# Shaping an antibody against PurS

The target was PurS, a subunit of bacterial phosphoribosylformylglycinamidine synthase, and the binder was an antibody Fv. All structures and binding effects described here came from computation rather than experiment.

Target sequence: MKARVHVSLKTGVLDPQGKAIGLTLANLGFTGLGEVRQGKLIELELTEDDAEAARKSVEEMCEKLLANTVIENYAIEFEDD

Starting design: VH: QVQLVQSGAEVKKPGSSVKVSCKASGGSISLHPVSWVRQAPGQGLEWMGWIFPLLGFANYAQKFQGRVIITADESSNTAYMELNSLKSEDTAVYYCAKEDYESDDEGSYDAVFFMDIWGQGTMVTVSS VL: DIVLTQTPLSLPVSLGDQASISCRSSQSLVDSKGNNHLHWYLQKPGQSPKLLIYKASNRASGVPDRFSGSGSGTDFTLKISRVEAEDLGVYFCSQGVPGKPYTFGAGTKLELK

In silico complex, binder last:
């Protein structure tokens, strides 16, 4: 079973990487850019066969390590085909 | 108040390379472009390129493309300019300049950039 | 590259005079939001350049109000209402149009008669 964890900064949290990307694109001549936000995609290979148990386990991984839930949101997707 | 201090004067032979440092204090340069500008004796100002330190992304004037390498080290708050294959016409004072910007709207990166803080300059002399 | 033409190249003055320096651009420097990507720098003898005016008309921090910038698009002017000794040096206009290499005017030397 494969899980995809999308980690992004919460609304209003400063994103220095996104700001640097936006300013650099503007300096390069690209116009019409709004806010640029950078996130992470974390892909997990799991040996768990039960979808409910796998979901609970990945949620615990996000809460303990994969995201800083003070400043970040996460969304979990499982690869079901 | 950001201050930029550059490395000392250098005398070089044609065909060699020079690397000039630009150390910032009193503030971080990570979210500000740092430009390099040179001035030959008795001449005007010539832009060489800039770097956005947080990204490590550099952009160069066409004249210097292939001969100049601009880098930054965030941990030391320092930018660098390396000029290769030196010629006598590369004799100049080399300045680093921290850019600042203004954007009209919060959340928009359509900004105007200008060089608000300059280093003291580094004289590079290229002679046989 | 965008060419900036400054006039005059040399401007002899007496202290207390009014001074005016022109910068003309080969291409428009105003963006779709009405901002001009034109800046002025002063290089005093033996010193590095310092920012004087940004966005055509905004004084940088610590710049006295006797300095004023005006103009839009292709024609820009820097004025000094009463020249003081510390104002002597070379004035450069500069453009920072996005996507184009930065360029400078040739400079205007403000000097005593």
């Amino acid at each position: 079973m494969k899980a995809r964890v999308h980690v992004s900064l919460k609304t209003g949290v400063l994103d220095p990487q996104g700001k640097a990307i936006g300013l650099t694109l503007a300096n390069l001549g690209f116009t019409g850019l709004g806010e640029v936000r950078q996130g992470k995609l974390i892909e997990l290979e799991l040996t768990e066969d039960d979808a409910e148990a796998a979901r609970k386990s990945v949620e615990e991984m996000c809460e303990k390590l994969l995201a800083n839930t003070v400043i970040e949101n996460y969304a979990i997707e499982f690869e079901d085909d | 108040q950001v201050q930029l201090v550059q490395s000392g004067a250098e005398v070089k032979k044609p065909g060699s390379s020079v690397k000039v440092s630009c150390k910032a204090s009193g503030g971080s340069i990570s979210l500000h472009p740092v430009s390099w500008v040179r001035q030959a004796p008795g001449q005007g100002l010539e832009w060489m390129g800039w770097i956005f330190p947080l990204l490590g992304f550099a952009n160069y004037a066409q004249k210097f493309q292939g001969r100049v390498i601009i880098t930054a080290d965030e941990s030391s708050n320092t930018a660098y300019m390396e000029l290769n294959s030196l010629k006598s016409e590369d004799t100049a004072v080399y300045y680093c300049a921290k850019e600042d910007y203004e954007s009209d709207d919060e959340g928009s990166y359509d900004a105007v950039f200008f060089m608000d803080i300059w280093g003291q300059g580094t004289m590079v002399t290229v002679s046989s | 590259d965008i060419v900036l033409t400054q006039t005059p190249l040399s401007l002899p003055v007496s202290l207390g005079d009014q001074a005016s320096i022109s910068c003309r651009s080969s291409q428009s420097l105003v963006d779709s939001k009405g901002n001009n990507h034109l800046h002025w720098y002063l290089q005093k003898p033996g010193q590095s350049p310092k920012l004087l005016i940004y966005k055509a008309s905004n004084r940088a921090s610590g710049v006295p109000d006797r300095f004023s910038g005006s103009g839009s698009g292709t024609d820009f002017t820097l004025k000094i209402s009463r020249v003081e000794a510390e104002d002597l040096g070379v004035y450069f206009c500069s453009q920072g149009v996005p996507g184009k290499p930065y360029t400078f005017g040739a400079g205007t030397k403000l000097e005593l008669k």

Antibody residues carry H: (heavy) or L: (light), numbered sequentially along each chain; target residues have no prefix.

The starting design sat along the target helix running from Pro16 to Leu28. H:Leu31 and H:Leu54 covered the Pro16 end, while H:Phe52, H:Leu55, H:Phe57 and H:Trp50 continued toward Leu28. From CDR-H3, H:Tyr101, H:Tyr109 and H:Phe113 surrounded Leu23. Asn27 formed hydrogen bonds with H:Trp50, L:Tyr102 and the backbone of L:Gly99.

## Step 1: H:L31D

H:L31D, in CDR-H1, increased predicted affinity and became the running best. The leucine had rested against Pro16 and Ala20, whereas aspartate made no lasting contact, and H:Trp50 lost Leu28. These losses do not explain the gain.

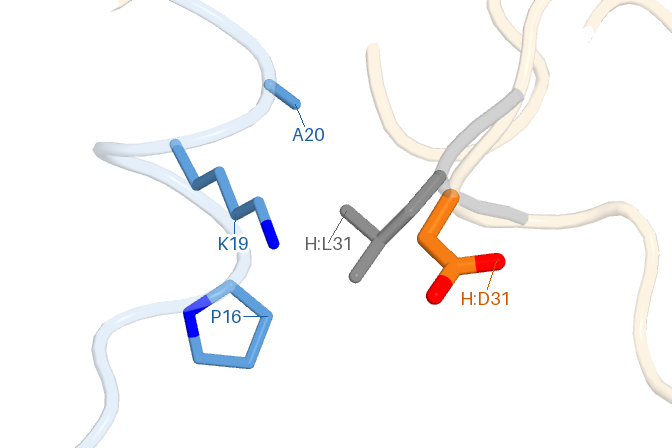
H:L31D beside Pro16, Lys19 and Ala20, with the old side chain gray, the new one orange and target residues blue. The close-ups each come from a single predicted structure, whose polar contacts are dashed; the text follows the consensus of the predictions, so the two can differ.

## Step 2: H:L54Y

Predicted affinity decreased with H:L54Y in CDR-H2, so leucine stayed. It had fitted against Pro16, Gln17 and Ala20, but the tyrosine variant could not be placed reliably. The larger ring may have been hard to accommodate in this pose.

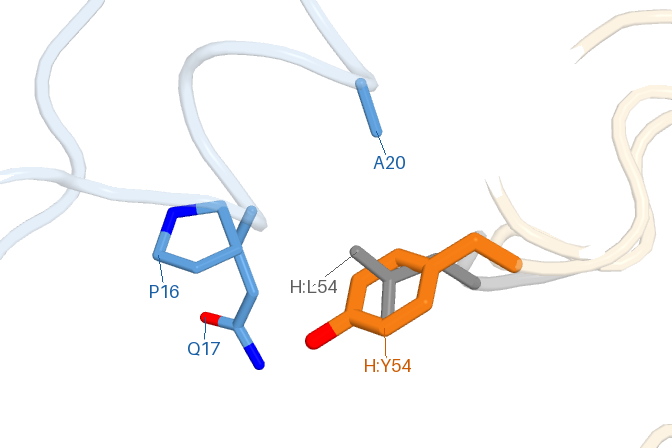
H:L54Y with Pro16, Gln17 and Ala20.

## Step 3: H:D110S

The CDR-H3 mutation H:D110S raised predicted affinity and was carried forward. Aspartate had grazed Ala26 and the stretch from Phe30 to Leu33; serine held no persistent contact. Removing a charge beside these uncharged residues may have lowered the cost of displacing water.

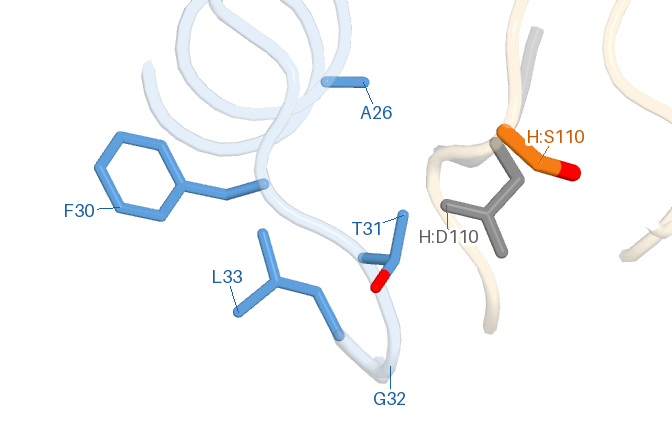
H:D110S with Ala26 and Phe30 through Leu33.

## Step 4: L:V30L

L:V30L left predicted affinity essentially unchanged and was not kept. Neither side chain at this CDR-L1 position engaged the target, so the extra carbon apparently had nothing to bury against.

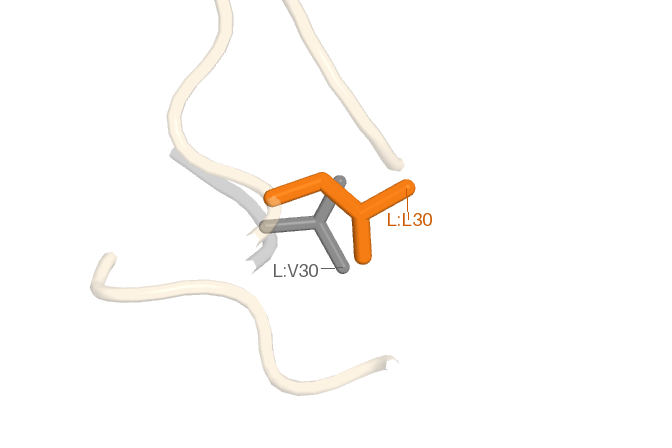
L:V30L, with no target residue near enough to draw.

## Step 5: L:P98F and L:G99L

Together, L:P98F and L:G99L decreased predicted affinity sharply and were discarded. L:Pro98 had skimmed Ala26 through Gly29, and L:Gly99 had formed a backbone-to-backbone hydrogen bond with Asn27. The variant had no dependable binding pose. Proline and glycine often set a loop's shape, so either replacement might have distorted CDR-L3.

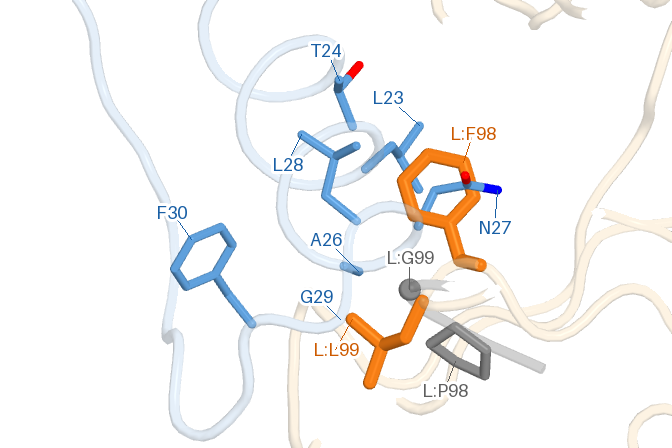
L:P98F and L:G99L overlaid on the earlier pose, around Ala26 through Gly29.

## Step 6: H:D31L

Restoring leucine through H:D31L lowered predicted affinity, and aspartate remained. Leucine regained Pro16, where aspartate had made no stable contact. As in step 1, more contact did not bring a better prediction.

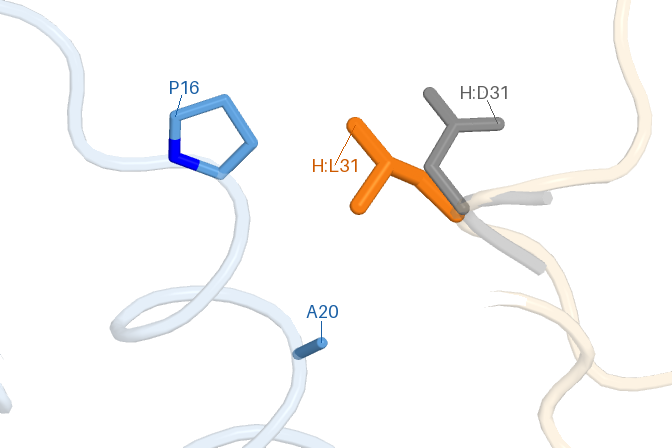
H:D31L with Pro16 and Ala20.

## Step 7: H:L54Y

H:L54Y, now alongside H:Ser110, caused a large decrease in predicted affinity and was dropped. Leucine had lain against Pro16 and Gln17, while tyrosine again left the binding geometry uncertain.

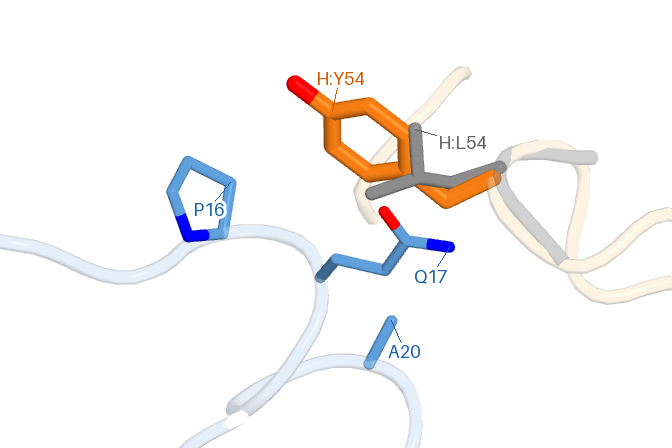
H:L54Y beside Pro16, Gln17 and Ala20.

## Step 8: H:D31L and H:L54Y

Combining H:D31L with H:L54Y also decreased predicted affinity steeply, leaving the running best unchanged. Of the residues replaced, only H:Leu54 had held the target, at Pro16 and Gln17. No credible pose emerged, so leucine at H:31 did not rescue the tyrosine here.

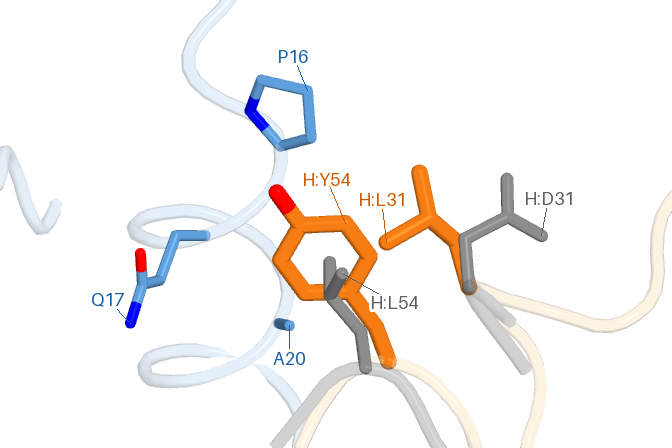
H:D31L and H:L54Y with Pro16, Gln17 and Ala20.

## Step 9: H:F52L and L:P98L

Predicted affinity fell heavily with H:F52L and L:P98L, and neither was retained. H:Phe52 had covered Ala20 and Leu23, and L:Pro98 had brushed the end of the helix. The variant could not be positioned with confidence; losing either the aromatic surface or proline's rigidity could have been responsible.

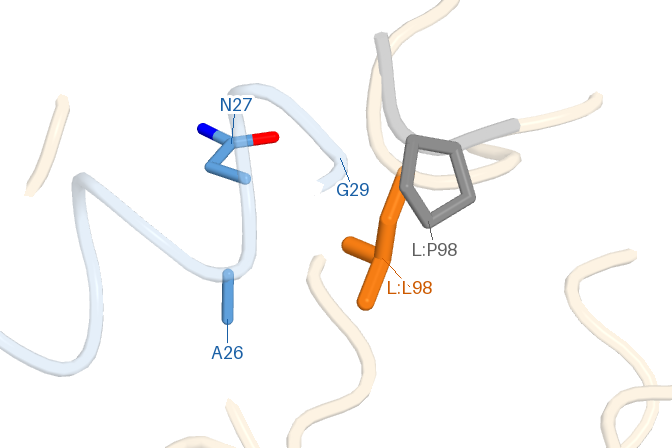
L:P98L with Ala26, Asn27 and Gly29.

## Step 10: H:P33L and L:G96D

H:P33L with L:G96D increased predicted affinity, giving a new running best. Neither original residue had engaged the target. H:Leu33 now lightly met Thr24 and Asn27, while L:Asp96 stayed out of contact.

The larger change was in CDR-H2. H:Phe52 exchanged Leu23 for Ile21 and Thr24, H:Trp50 regained Leu28, H:Leu54 left Pro16, and H:Leu55 left Ala20. This suggested that the loop had reseated along the helix, though neither mutation could be credited separately.

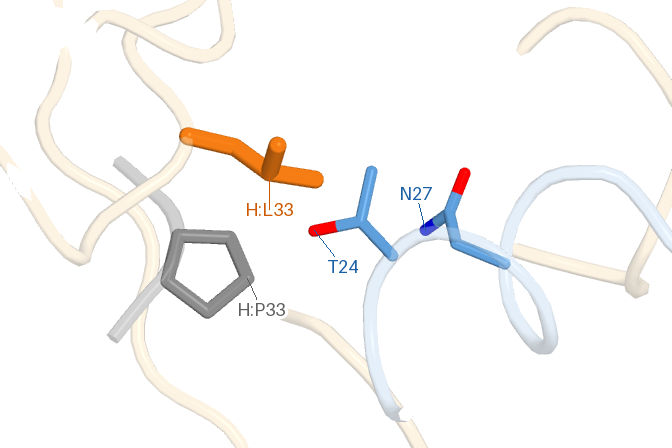
H:P33L with Thr24 and Asn27.

## Step 11: H:L54Y

On this background, H:L54Y left predicted affinity about level and was not adopted. Tyrosine kept leucine's contacts with Gln17 and Ile21 and added a hydrogen bond to Gln38, while H:Tyr109 lost target Leu33. The reseated loop apparently had room for the ring.

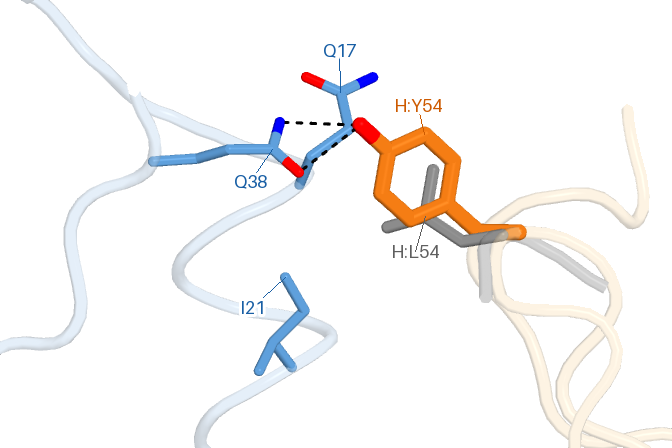
H:L54Y with Gln17, Ile21 and Gln38.

## Step 12: H:L33W and L:G99N

A large decrease in predicted affinity followed H:L33W and L:G99N, and both were set aside. H:Leu33 had bordered Thr24 and Asn27, and L:Gly99 had bonded to the Asn27 backbone. The variant yielded no trustworthy pose. Tryptophan might have crowded the helix, or asparagine might have disturbed the close backbone approach.

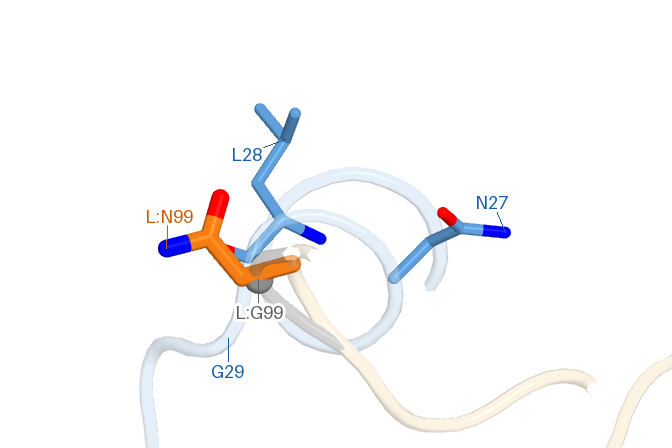
L:G99N with Asn27, Leu28 and Gly29.

## Step 13: H:D31S

H:D31S made no appreciable difference to predicted affinity, so aspartate stayed. Faint contacts with Pro16 and Ala20 became faint contacts with Gln17 and Ala20. The negative charge seemed dispensable in this setting.

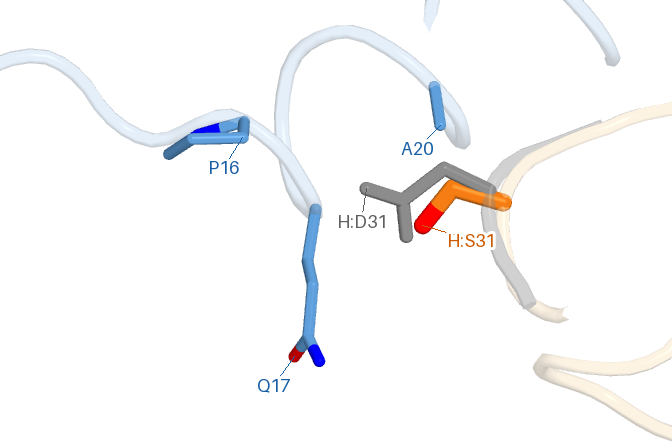
H:D31S with Pro16, Gln17 and Ala20.

## Step 14: H:L54N and L:P98R

The pair H:L54N and L:P98R decreased predicted affinity and was not kept. Asparagine only grazed Gln17, Ile21 and Gln38, where leucine had sat firmly against Gln17 and Ile21. Arginine settled against Ala26, replacing proline's light contacts, and H:Asp31 gained Gln17. Reduced nonpolar burial or a looser CDR-L3 could have outweighed those gains.

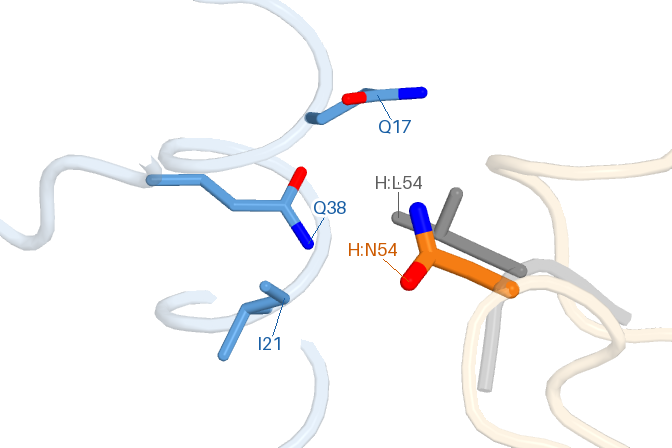
H:L54N with Gln17, Ile21 and Gln38.

## Step 15: H:F52E and H:L55I

With H:F52E and H:L55I, predicted affinity decreased, and the running best stood. Glutamate retained Ala20 but lost phenylalanine's contacts with Ile21 and Thr24; isoleucine kept Ile21 and added Thr24. Neighboring contacts shifted, and H:Tyr109 lost its hydrogen bond to the Val36 backbone. A charge on this largely nonpolar face was a plausible cause, though it was not tested alone.

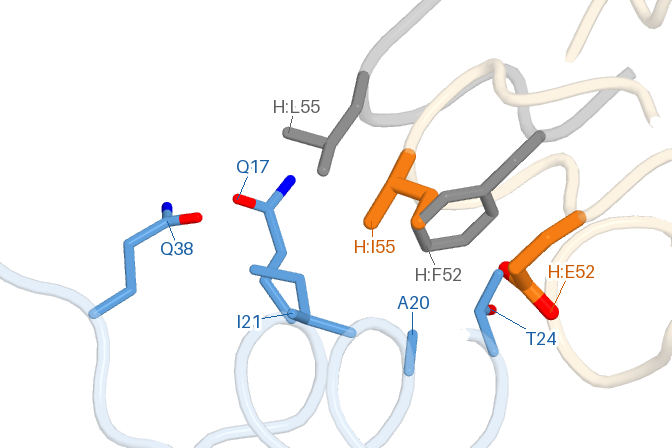
H:F52E and H:L55I with Gln17, Ala20, Ile21, Thr24 and Gln38.

## Step 16: H:D31L and H:L54Y

H:D31L and H:L54Y together now increased predicted affinity, and both entered the running best. Leucine nestled against Pro16, Gln17 and Ala20, where aspartate had made only slight contact. Tyrosine kept Gln17, gave up Ile21 and hydrogen-bonded to Gln38, while H:Tyr109 lost target Leu33.

Tyrosine alone had been neutral in step 11, so adding leucine apparently tipped the balance. The same pair had fared badly in step 8, showing that its value depended on the mutations from step 10.

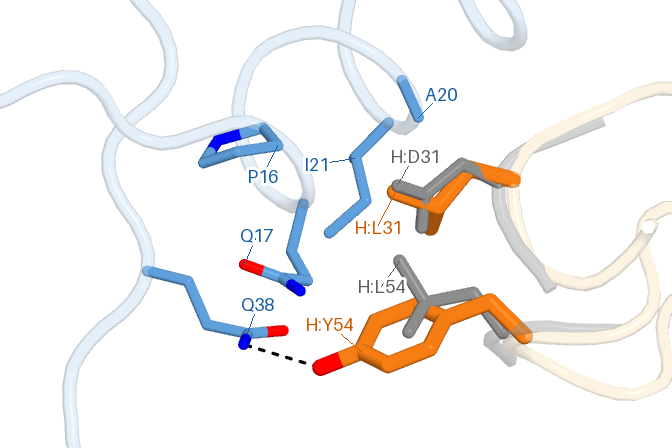
H:D31L and H:L54Y with Pro16, Gln17, Ala20, Ile21 and Gln38.

## Step 17: H:L55E

H:L55E sharply decreased predicted affinity and was rejected. Leucine had only brushed Ile21, yet the glutamate variant had no reliable pose. Even a marginal position may resist a charge when it faces a hydrophobic side chain.

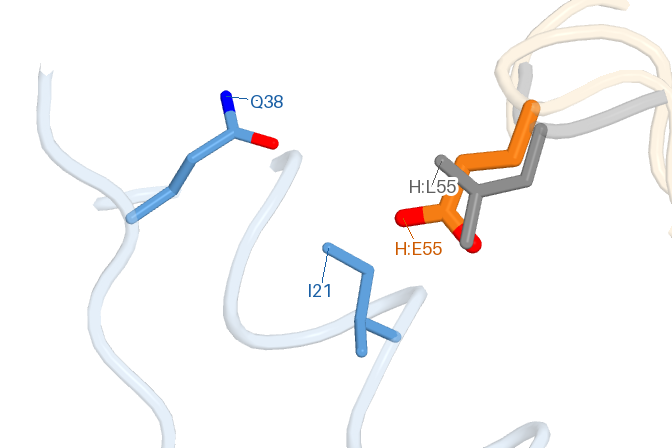
H:L55E overlaid on the earlier pose, with Ile21 and Gln38.

## The final design

The best design overall came from step 16 and differed from the start by H:P33L, H:L54Y, H:D110S and L:G96D. Its predicted affinity was far higher, although confidence in the modelled interface was moderate.

Final design: VH: QVQLVQSGAEVKKPGSSVKVSCKASGGSISLHLVSWVRQAPGQGLEWMGWIFPYLGFANYAQKFQGRVIITADESSNTAYMELNSLKSEDTAVYYCAKEDYESDDEGSYSAVFFMDIWGQGTMVTVSS VL: DIVLTQTPLSLPVSLGDQASISCRSSQSLVDSKGNNHLHWYLQKPGQSPKLLIYKASNRASGVPDRFSGSGSGTDFTLKISRVEAEDLGVYFCSQDVPGKPYTFGAGTKLELK

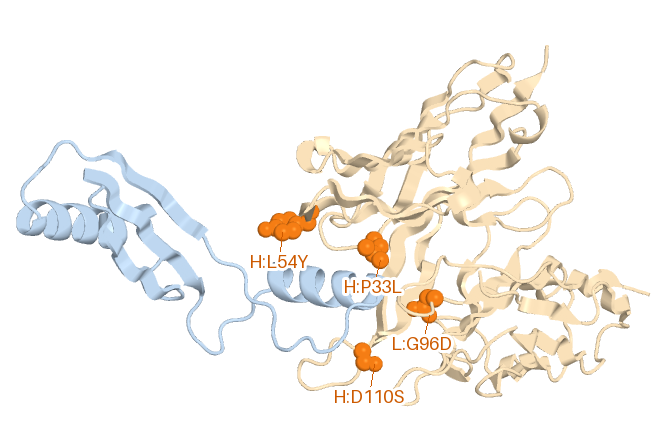
The final complex, with the target pale blue, the binder pale orange and side chains that differ from the start as orange spheres.

## What the target wants

The predictions favored aromatic cover along the helix: H:Phe52 against Ala20, Ile21 and Thr24, H:Trp50 and H:Phe57 at Leu28, and H:Tyr101, H:Tyr109 and H:Phe113 around Leu23. Hydrogen bonds anchored Asn27 through H:Trp50, L:Gly99 and L:Tyr102, and the Val36 backbone through H:Tyr109. Most of these residues were never varied, so their roles were inferred from the modelled contacts.

Leucine at H:31 and tyrosine at H:54, reaching Gln38, were favored together only once H:Leu33 and L:Asp96 were present. Small, neutral serine was preferred to aspartate at H:110. The predictions argued against glutamate at H:55 and, less directly, against replacing H:Phe52, L:Pro98 or L:Gly99, which were changed only in paired mutations that all lowered predicted affinity.